The binder covered a largely hydrophobic patch of helix and loop, edged with histidines and charged side chains, on the ascorbate-specific PTS system EIIA component from Bacillaceae. All structures and outcomes here were computed predictions, with no measured affinities behind them.

Target sequence: MKQLRKNHISILTEAKDWRAAIELSGQLLVHSGAVTEQYVESMIASVEDNGPYIVIAPGIAIAHARPNESVKENALALAIFKEPVAFHSKENDPVDLVFSFSAKGDESHLKMIEQLSMFLMEEEQVNALRNASTIEEAYQIISKGDEGNE

Starting minibinder, 84 residues: SKEKMRRLLKKVAEAYAQSKEIIKELDLSLEDKRIIFVFKMLLFDVPDDPNALNLGEKYVRKLKDKEAKERMLKIVEEVRKVLN

The two are predicted to dock like this:
């Protein structure tokens, strides 16, 4: 996951609710200039409208929205919450790993999903990431996953 | 419409569950498991981007296991019926 840089990783104690959790993850993309604030609003609105479909596995949410003018770069962010957050998913709550990503166009969108899928298949890597104590540790786990992910 | 979206979300959830069962039931190669996992992730994108189903179908057609491919293509068709 080459799009995931150290400044796109946060380790946080808690979030007030799922909206704040998505906001905290998405703001990593805003602060680096990858997306505008409107993109974060779109991610939240999608969950408000459709429910917590973005909670795709136990403890893991992947926030995203359609590629549009609010996306400036392909990017990936991760917020890790030491106190897991309720997203009200029937099967996968509570959530402690909130990814957010942006992609310019459908081809890039597919590539981001492919990369995340390959990493998330490896339960040992995901568990190590969930338990990371520092941003450097989390970054090394993500970077090693890319090198050894086959 | 809200009614169509509700039916779509229900169908996507069913497709996700069926995809999980295919992985559990069949002794699939690592490559085929990767394909199905990518499809499962694309299914969660379908409510926001229906074109994700077309991309997912391209992945399913790469499956080498014939039974897995046939069952996954049926899942694709069931989701597409709700989109149409």
């Amino acid at each position: 996951m080459k799009q995931l840089r150290k400044n796109h990783i946060s380790i946080l104690t808690e979030a007030k609710d799922w909206r704040a959790a998505i906001e905290l993850s998405g703001q990593l993309l805003v602060h680096s200039g990858a997306v505008t604030e409107q993109y974060v609003e779109s991610m939240i609105a999608s969950v408000e409208d459709n429910g917590p479909y973005i909670v795709i596995a136990p403890g893991i949410a992947i926030a995203h929205a359609r590629p549009n003018e609010s996306v400036k770069e392909n990017a990936l962010a991760l917020a890790i919450f030491k106190e897991p957050v309720a997203f009200h998913s029937k099967e996968n709550d509570p959530v402690d790993l909130v990814f957010s990503f942006s992609a310019k166009g459908d081809e890039s969108h597919l590539k981001m999903i492919e990369q995340l899928s390959m990493f998330l298949m490896e339960e040992e890597q995901v568990n190590a990431l969930r338990n990371a104590s520092t941003i450097e540790e989390a970054y090394q786990i993500i970077s090693k996953g890319d090198e050894g992910n086959e | 419409s809200k009614e169509k979206m509700r039916r779509l979300l229900k169908k996507v959830a069913e497709a996700y569950a069926q995809s999980k069962e295919i992985i559990k039931e069949l002794d699939l190669s690592l490559e085929d498991k990767r394909i199905i996992f990518v499809f499962k992730m694309l299914l969660f994108d379908v409510p926001d981007d229906p074109n994700a189903l077309n991309l997912g179908e391209k992945y399913v057609r790469k499956l080498k296991d014939k039974e897995a491919k046939e069952r996954m293509l049926k899942i694709v068709e069931e989701v597409r019926k709700v989109l149409n």

The binder's second helix made most of the starting contacts, setting Phe37, Met41, Leu42 and Phe44 against the patch while Asp45 hydrogen-bonded to target His64 and His109. Each step was compared with the reference, meaning the best design up to that point.

Step 1 made K20S in the first helix, where the lysine had no stable contact with the target. Against the reference, the prediction was equivalent binding. The serine made no lasting contact either, which probably explained the indifference, and the starting design stayed in place.

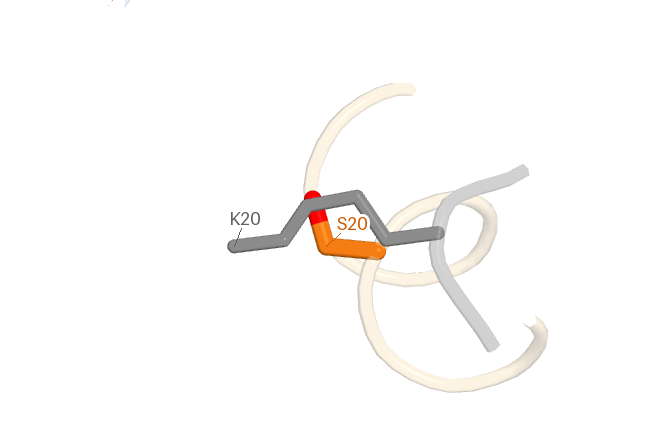
K20S, with the old side chain gray and the new one orange; target residues, blue in close-ups, were too distant to draw here. Throughout, dashed lines are the polar contacts of just the one model drawn; the text counts only contacts that most of the models share.

Step 2 was L42I+D48E. Leu42 had rested on target Leu110 and Ile113, and the loop residue Asp48 had hydrogen-bonded to target Tyr53 and, through its backbone, Arg66. The computed verdict was improved binding, and both mutations were kept. Ile42 only grazed Ile113, while Glu48 retained both bonds and added one to target Ser46. Its longer reach may have helped, though it was not tested alone.

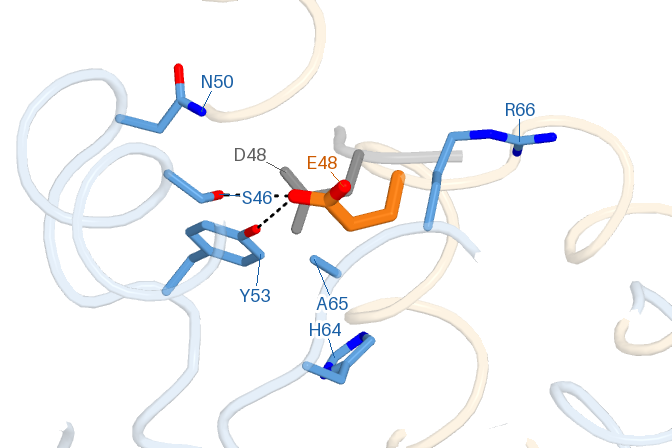
D48E beside target Ser46, Tyr53 and Arg66.

Step 3, K20R+F37V+V38E, changed a lysine now salt-bridged to target Glu91, a phenylalanine covering target Ser117, Leu120 and Met121, and a valine also touching Ser117. The binder was expected to bind far less tightly, and the set was dropped. No reliable pose emerged. A carboxylate near hydrophobic surface was one possible cause, but the three effects could not be separated.

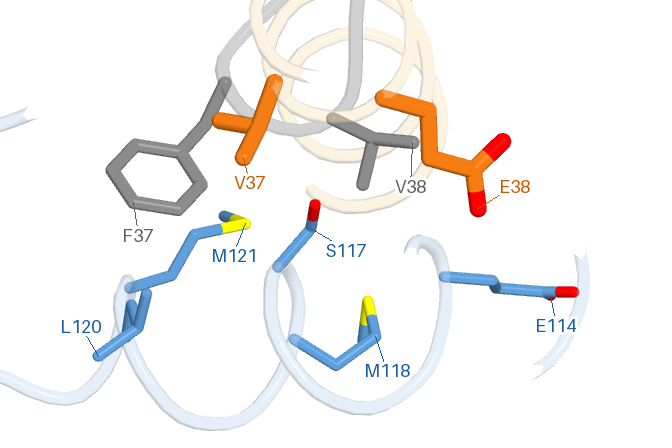
F37V+V38E with target Ser117, Leu120 and Met121.

Step 4 made D49P, replacing a loop aspartate that paired with target Arg66 but lay near the like-charged target Asp106. It was predicted to bind better than the reference and replaced it. The proline only brushed target His109, and binder Tyr16 lost its hydrogen bond to the backbone of target Ile56. In this pose, relief of repulsion may have outweighed the lost bonds.

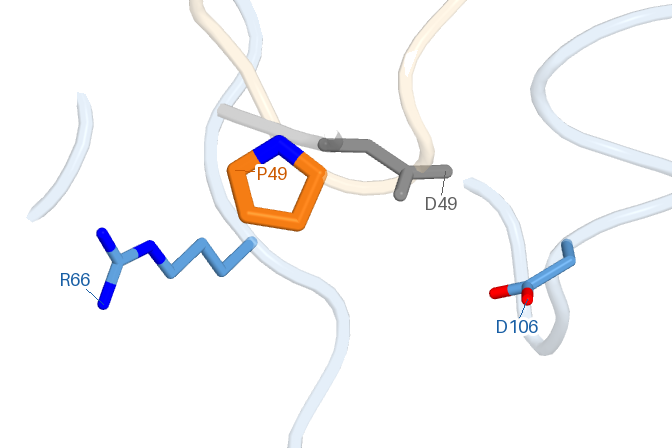
D49P near target Arg66 and Asp106.

Step 5 was E31S+F37G+F44V, all in the second helix. Glu31 had no regular partner, Phe37 lay on target Leu120 and Met121, and Phe44 on target Ile56. The modelled verdict was improved binding, and all three were carried forward. The binder shifted: Ser31 stayed free, Gly37 just reached Ile56, and Val44 settled on target Asn50 and Tyr53. Binder Tyr16 also met Tyr53, and binder Arg34 bonded to the Leu120 backbone. Removing two bulky rings perhaps let the helix seat better.

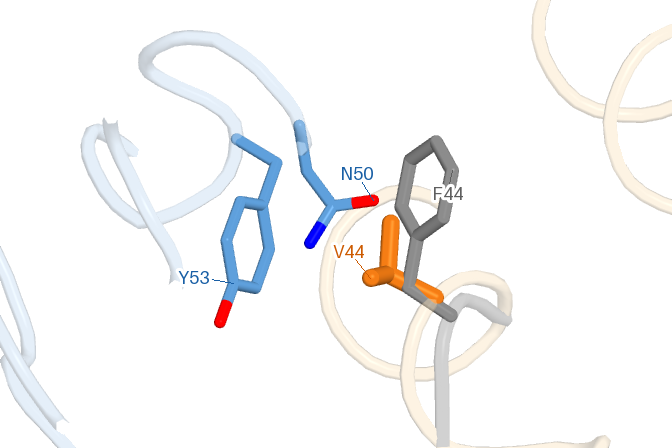
F44V with target Asn50 and Tyr53, the old binder overlaid on the new pose.

Step 6 made I42Y, where the isoleucine leaned on target Ile113. With tyrosine, the binder was expected to hold far less tightly, so isoleucine stayed. The complex could not be modelled with confidence; the ring was plausibly too large for the space.

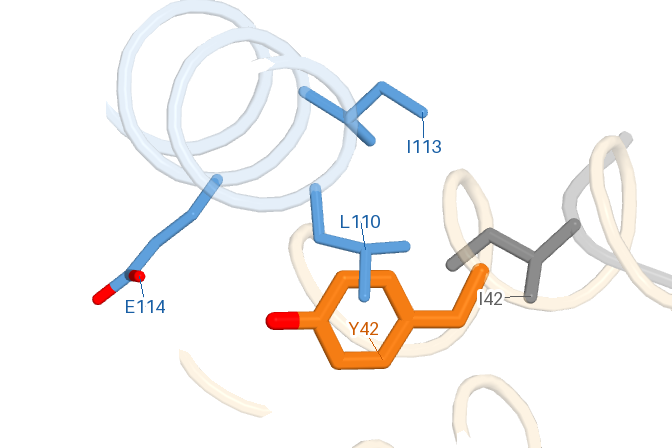
I42Y with target Leu110, Ile113 and Glu114.

Step 7 was L26I+V38I+E48D. Leu26 sat in a loop without steady contact, Val38 touched target Ile56 and Ser117, and Glu48 held target Arg66. Against the reference, the prediction was far worse, and none was kept. Ile26 remained free, Ile38 touched only Ser117, and Asp48 let go of the target. Either the shorter acid or the lost Ile56 contact could have contributed.

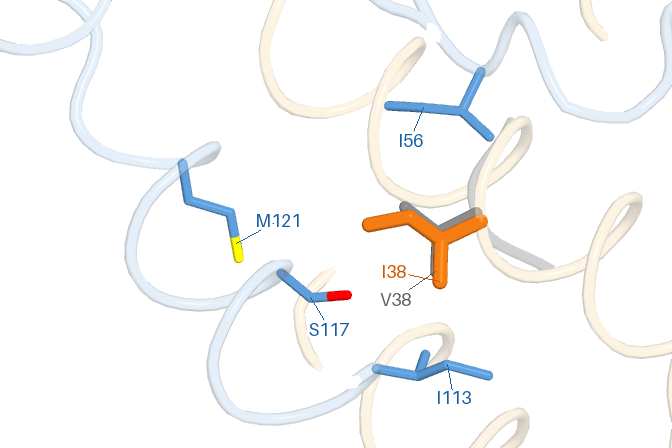
V38I among target Ile56, Ile113, Ser117 and Met121.

Step 8, P49D, restored the aspartate where proline now lay against target Asp106 and Leu110. The predicted verdict was improved binding, making this the reference. Asp49 skimmed Leu110 without its earlier closeness to Asp106, while binder Leu30 and Ser31 gained contacts with target Glu123 and Met121, respectively. The preference at this position apparently depended on the pose, although local contacts did not explain the gain.

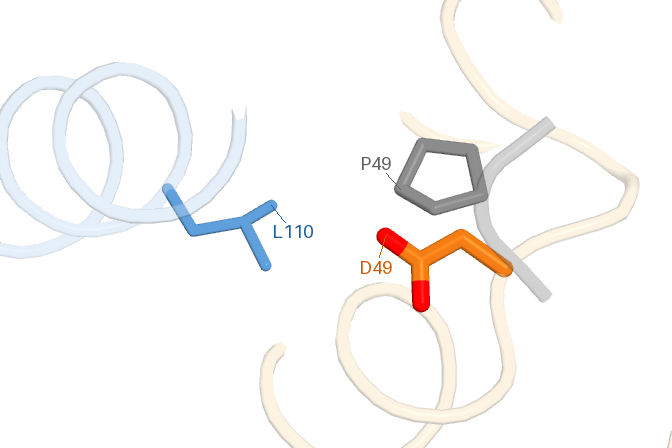
P49D near target Leu110, the old binder overlaid on the new pose.

Step 9 made R34E. The arginine had stretched over target Ile56, Ala57, Ile60, Leu120 and Val126, bonding to the Leu120 backbone but approaching target Arg130. With glutamate, the binder was expected to bind less tightly, and the mutation was discarded. Glu34 kept only the Ala57 and Leu120 packing and bonded to the backbone of target Met121. Nonpolar coverage seemed to matter more than removing the repulsion.

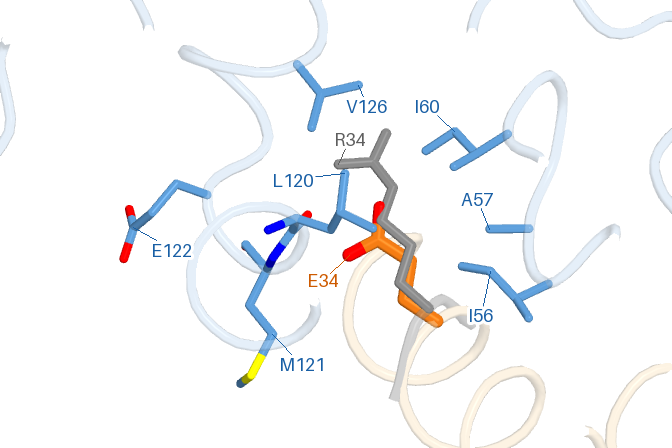
R34E with target Ile56, Ala57, Leu120 and Met121.

Step 10, K20S+R34V, replaced that same arginine and a lysine that scarcely reached target Glu91. The pair was predicted to outperform the reference and was adopted. Ser20 remained marginal, while Val34 nestled against target Ile56, Leu120 and Met121. Binder Leu30 gained target Val126, and binder Lys40 paired with Glu91. Since K20S alone had been neutral, albeit in an earlier pose, the likelier contributor was valine, which offered hydrophobic packing without a charge.

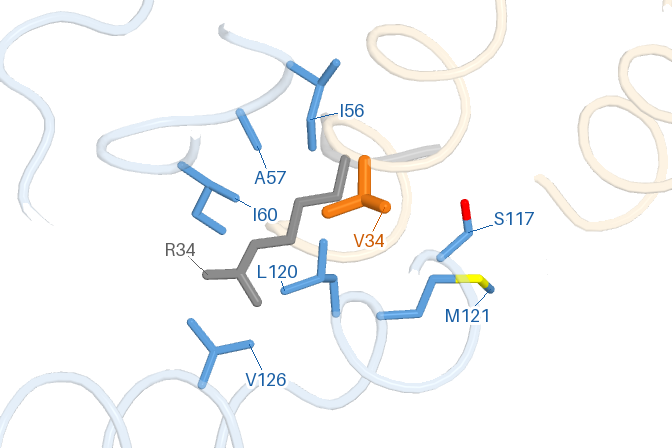
R34V among target Ile56, Leu120 and Met121.

Step 11 was L30I+V38M+M41I. Leu30 had touched target Glu123 and Val126, Val38 target Ile56, and Met41 target Tyr53, Ile56, Ile62, His64 and Ile113. The computed verdict was essentially unchanged binding, so the reference stood. Ile30 traded Val126 for target Pro58, Met38 reached target Ile113, Glu114 and Ser117, and Ile41 exchanged His64 and Ile113 for target Ile54. Gains and losses may have cancelled.

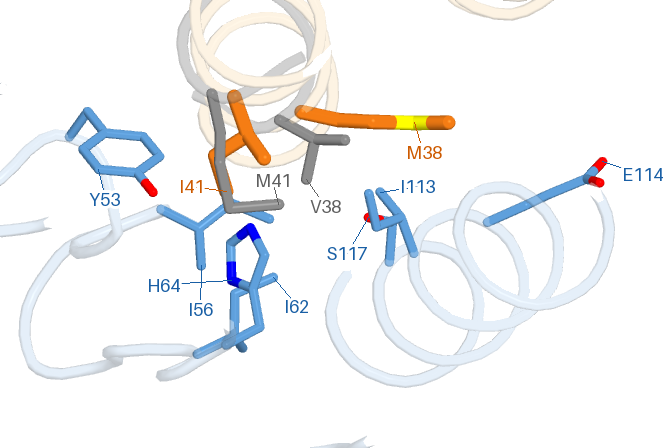
M41I+V38M with target Tyr53, Ile56, Ile62, Ile113 and Ser117.

Step 12 was Y16M+V38M+D45Y. Tyr16 had lain on target Tyr53 and Val38 on target Ile56, while Asp45 bridged target His64 and His109. This variant was expected to bind less tightly and was set aside. Met16 lost contact, Met38 met target Ile113 and Ser117, and Tyr45 hydrogen-bonded to Tyr53 and His64 but not His109. With V38M tolerated in the previous combination, suspicion fell on the other two mutations.

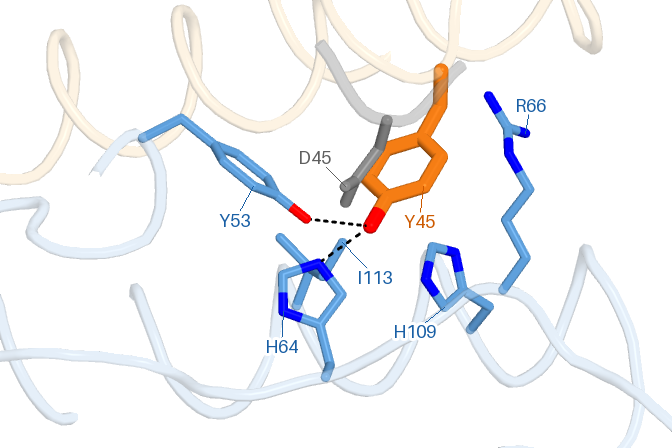
D45Y with target Tyr53, His64, Arg66 and His109.

Step 13, S29H+L30H+V38M, changed an unengaged loop serine, the leucine on target Glu123 and Val126, and the valine on target Ile56. Against the reference, the prediction was about equal, and nothing was carried forward. His29 stayed free, His30 bonded to the backbone of target Leu120 and touched target Met121 and Glu123, and Met38 again found target Ile113 and Ser117. The new contacts probably just made up for the old.

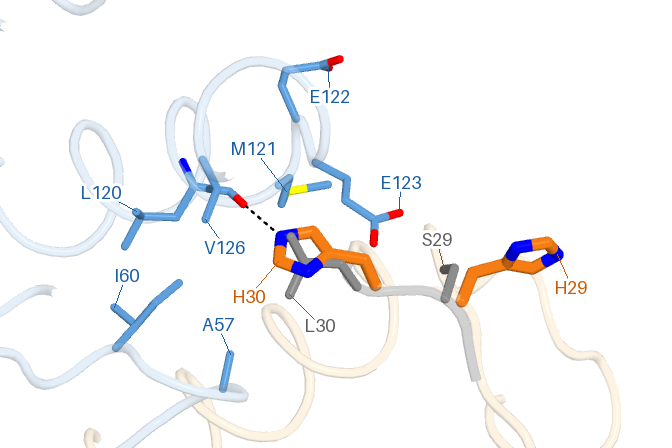
L30H+S29H near target Leu120, Met121, Glu123 and Val126.

Step 14, I42L, returned leucine to the position facing target Ile113. The modelled verdict was unchanged binding, and isoleucine was retained. Leucine made the same contact, suggesting that either aliphatic isomer fitted where tyrosine had not.

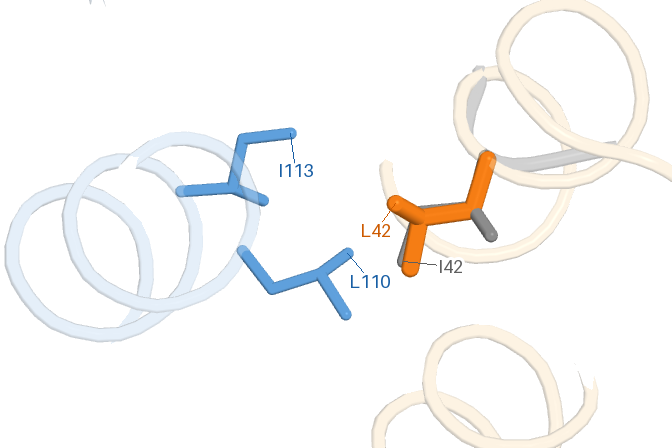
I42L beside target Leu110 and Ile113.

Step 15 was S31D+V34A. Ser31 had touched target Met121, and Val34 target Ile56, Leu120 and Met121. With this pair, the binder was expected to bind far less tightly, and both were rejected. Asp31 kept Met121 but sat near the negative target Glu123, while Ala34 hardly reached Ile56 and target Ala57. Repulsion and lost packing were both plausible causes.

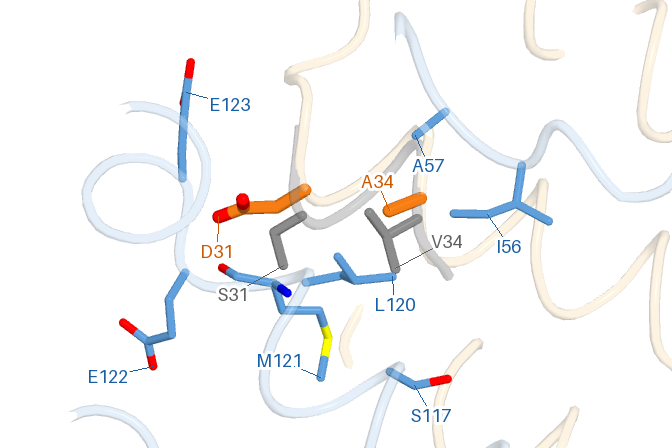
V34A+S31D with target Ile56, Leu120, Met121 and Glu123.

Step 16, L30K+V44I, replaced the leucine on target Glu123 and Val126 and the valine on target Asn50 and Tyr53. It was predicted to match the reference, which stayed. Lys30 formed a salt bridge with Glu123 but lost Val126, perhaps an even trade, and Ile44 kept the valine's partners.

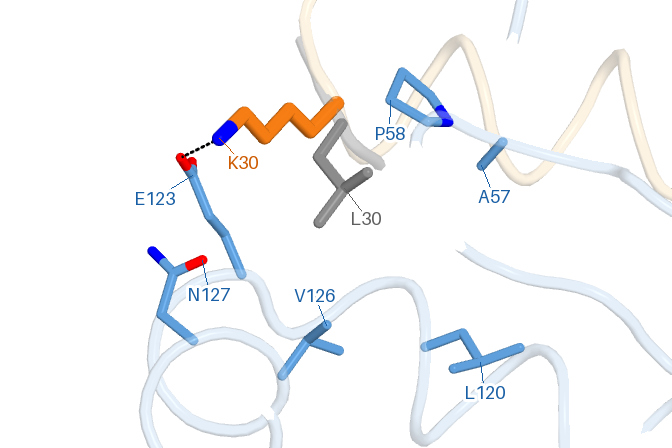
L30K near target Glu123 and Val126.

The best design overall came from step 10. It carried K20S+E31S+R34V+F37G+L42I+F44V+D48E and was predicted to bind far better than the start, with a confidently modelled interface.

Final sequence: SKEKMRRLLKKVAEAYAQSSEIIKELDLSLSDKVIIGVFKMILVDVPEDPNALNLGEKYVRKLKDKEAKERMLKIVEEVRKVLN

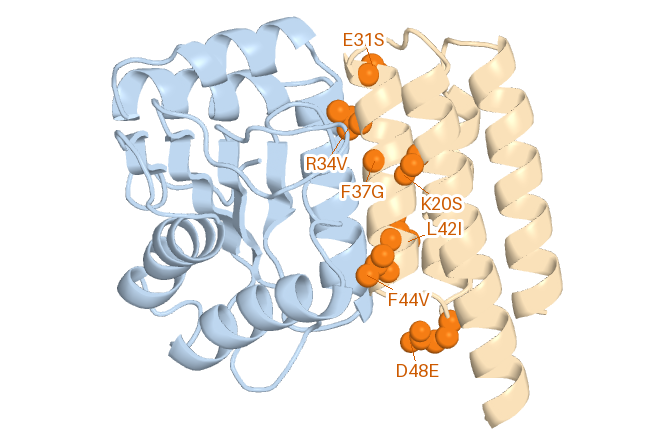
The final complex, with the target pale blue, the binder pale orange and side chains that differ from the start as orange spheres.

The predictions favored a second helix presenting moderately sized nonpolar side chains: Val34 against target Ile56, Leu120 and Met121, Val38 on Ile56, Met41 spanning target Tyr53, Ile62 and Ile113, and isoleucine or leucine at 42. Gly37 and Val44, introduced together with Ser31, were preferred to the two phenylalanines. Polar groups framed this core, with binder Asp45 on target His64 and His109, Glu48 on target Arg66, Lys40 on target Glu91, and Lys58 and Tyr59 on target Glu114. Binder position 30 tolerated varied chemistry, while the choice at 49 appeared to follow the pose.

The clearest things to avoid in the binder were tyrosine at 42 and glutamate at 34. On evidence from combinations only, the predictions also disfavored alanine at 34, acids at 31 or 38, shortening Glu48, and giving up Tyr16 or Asp45.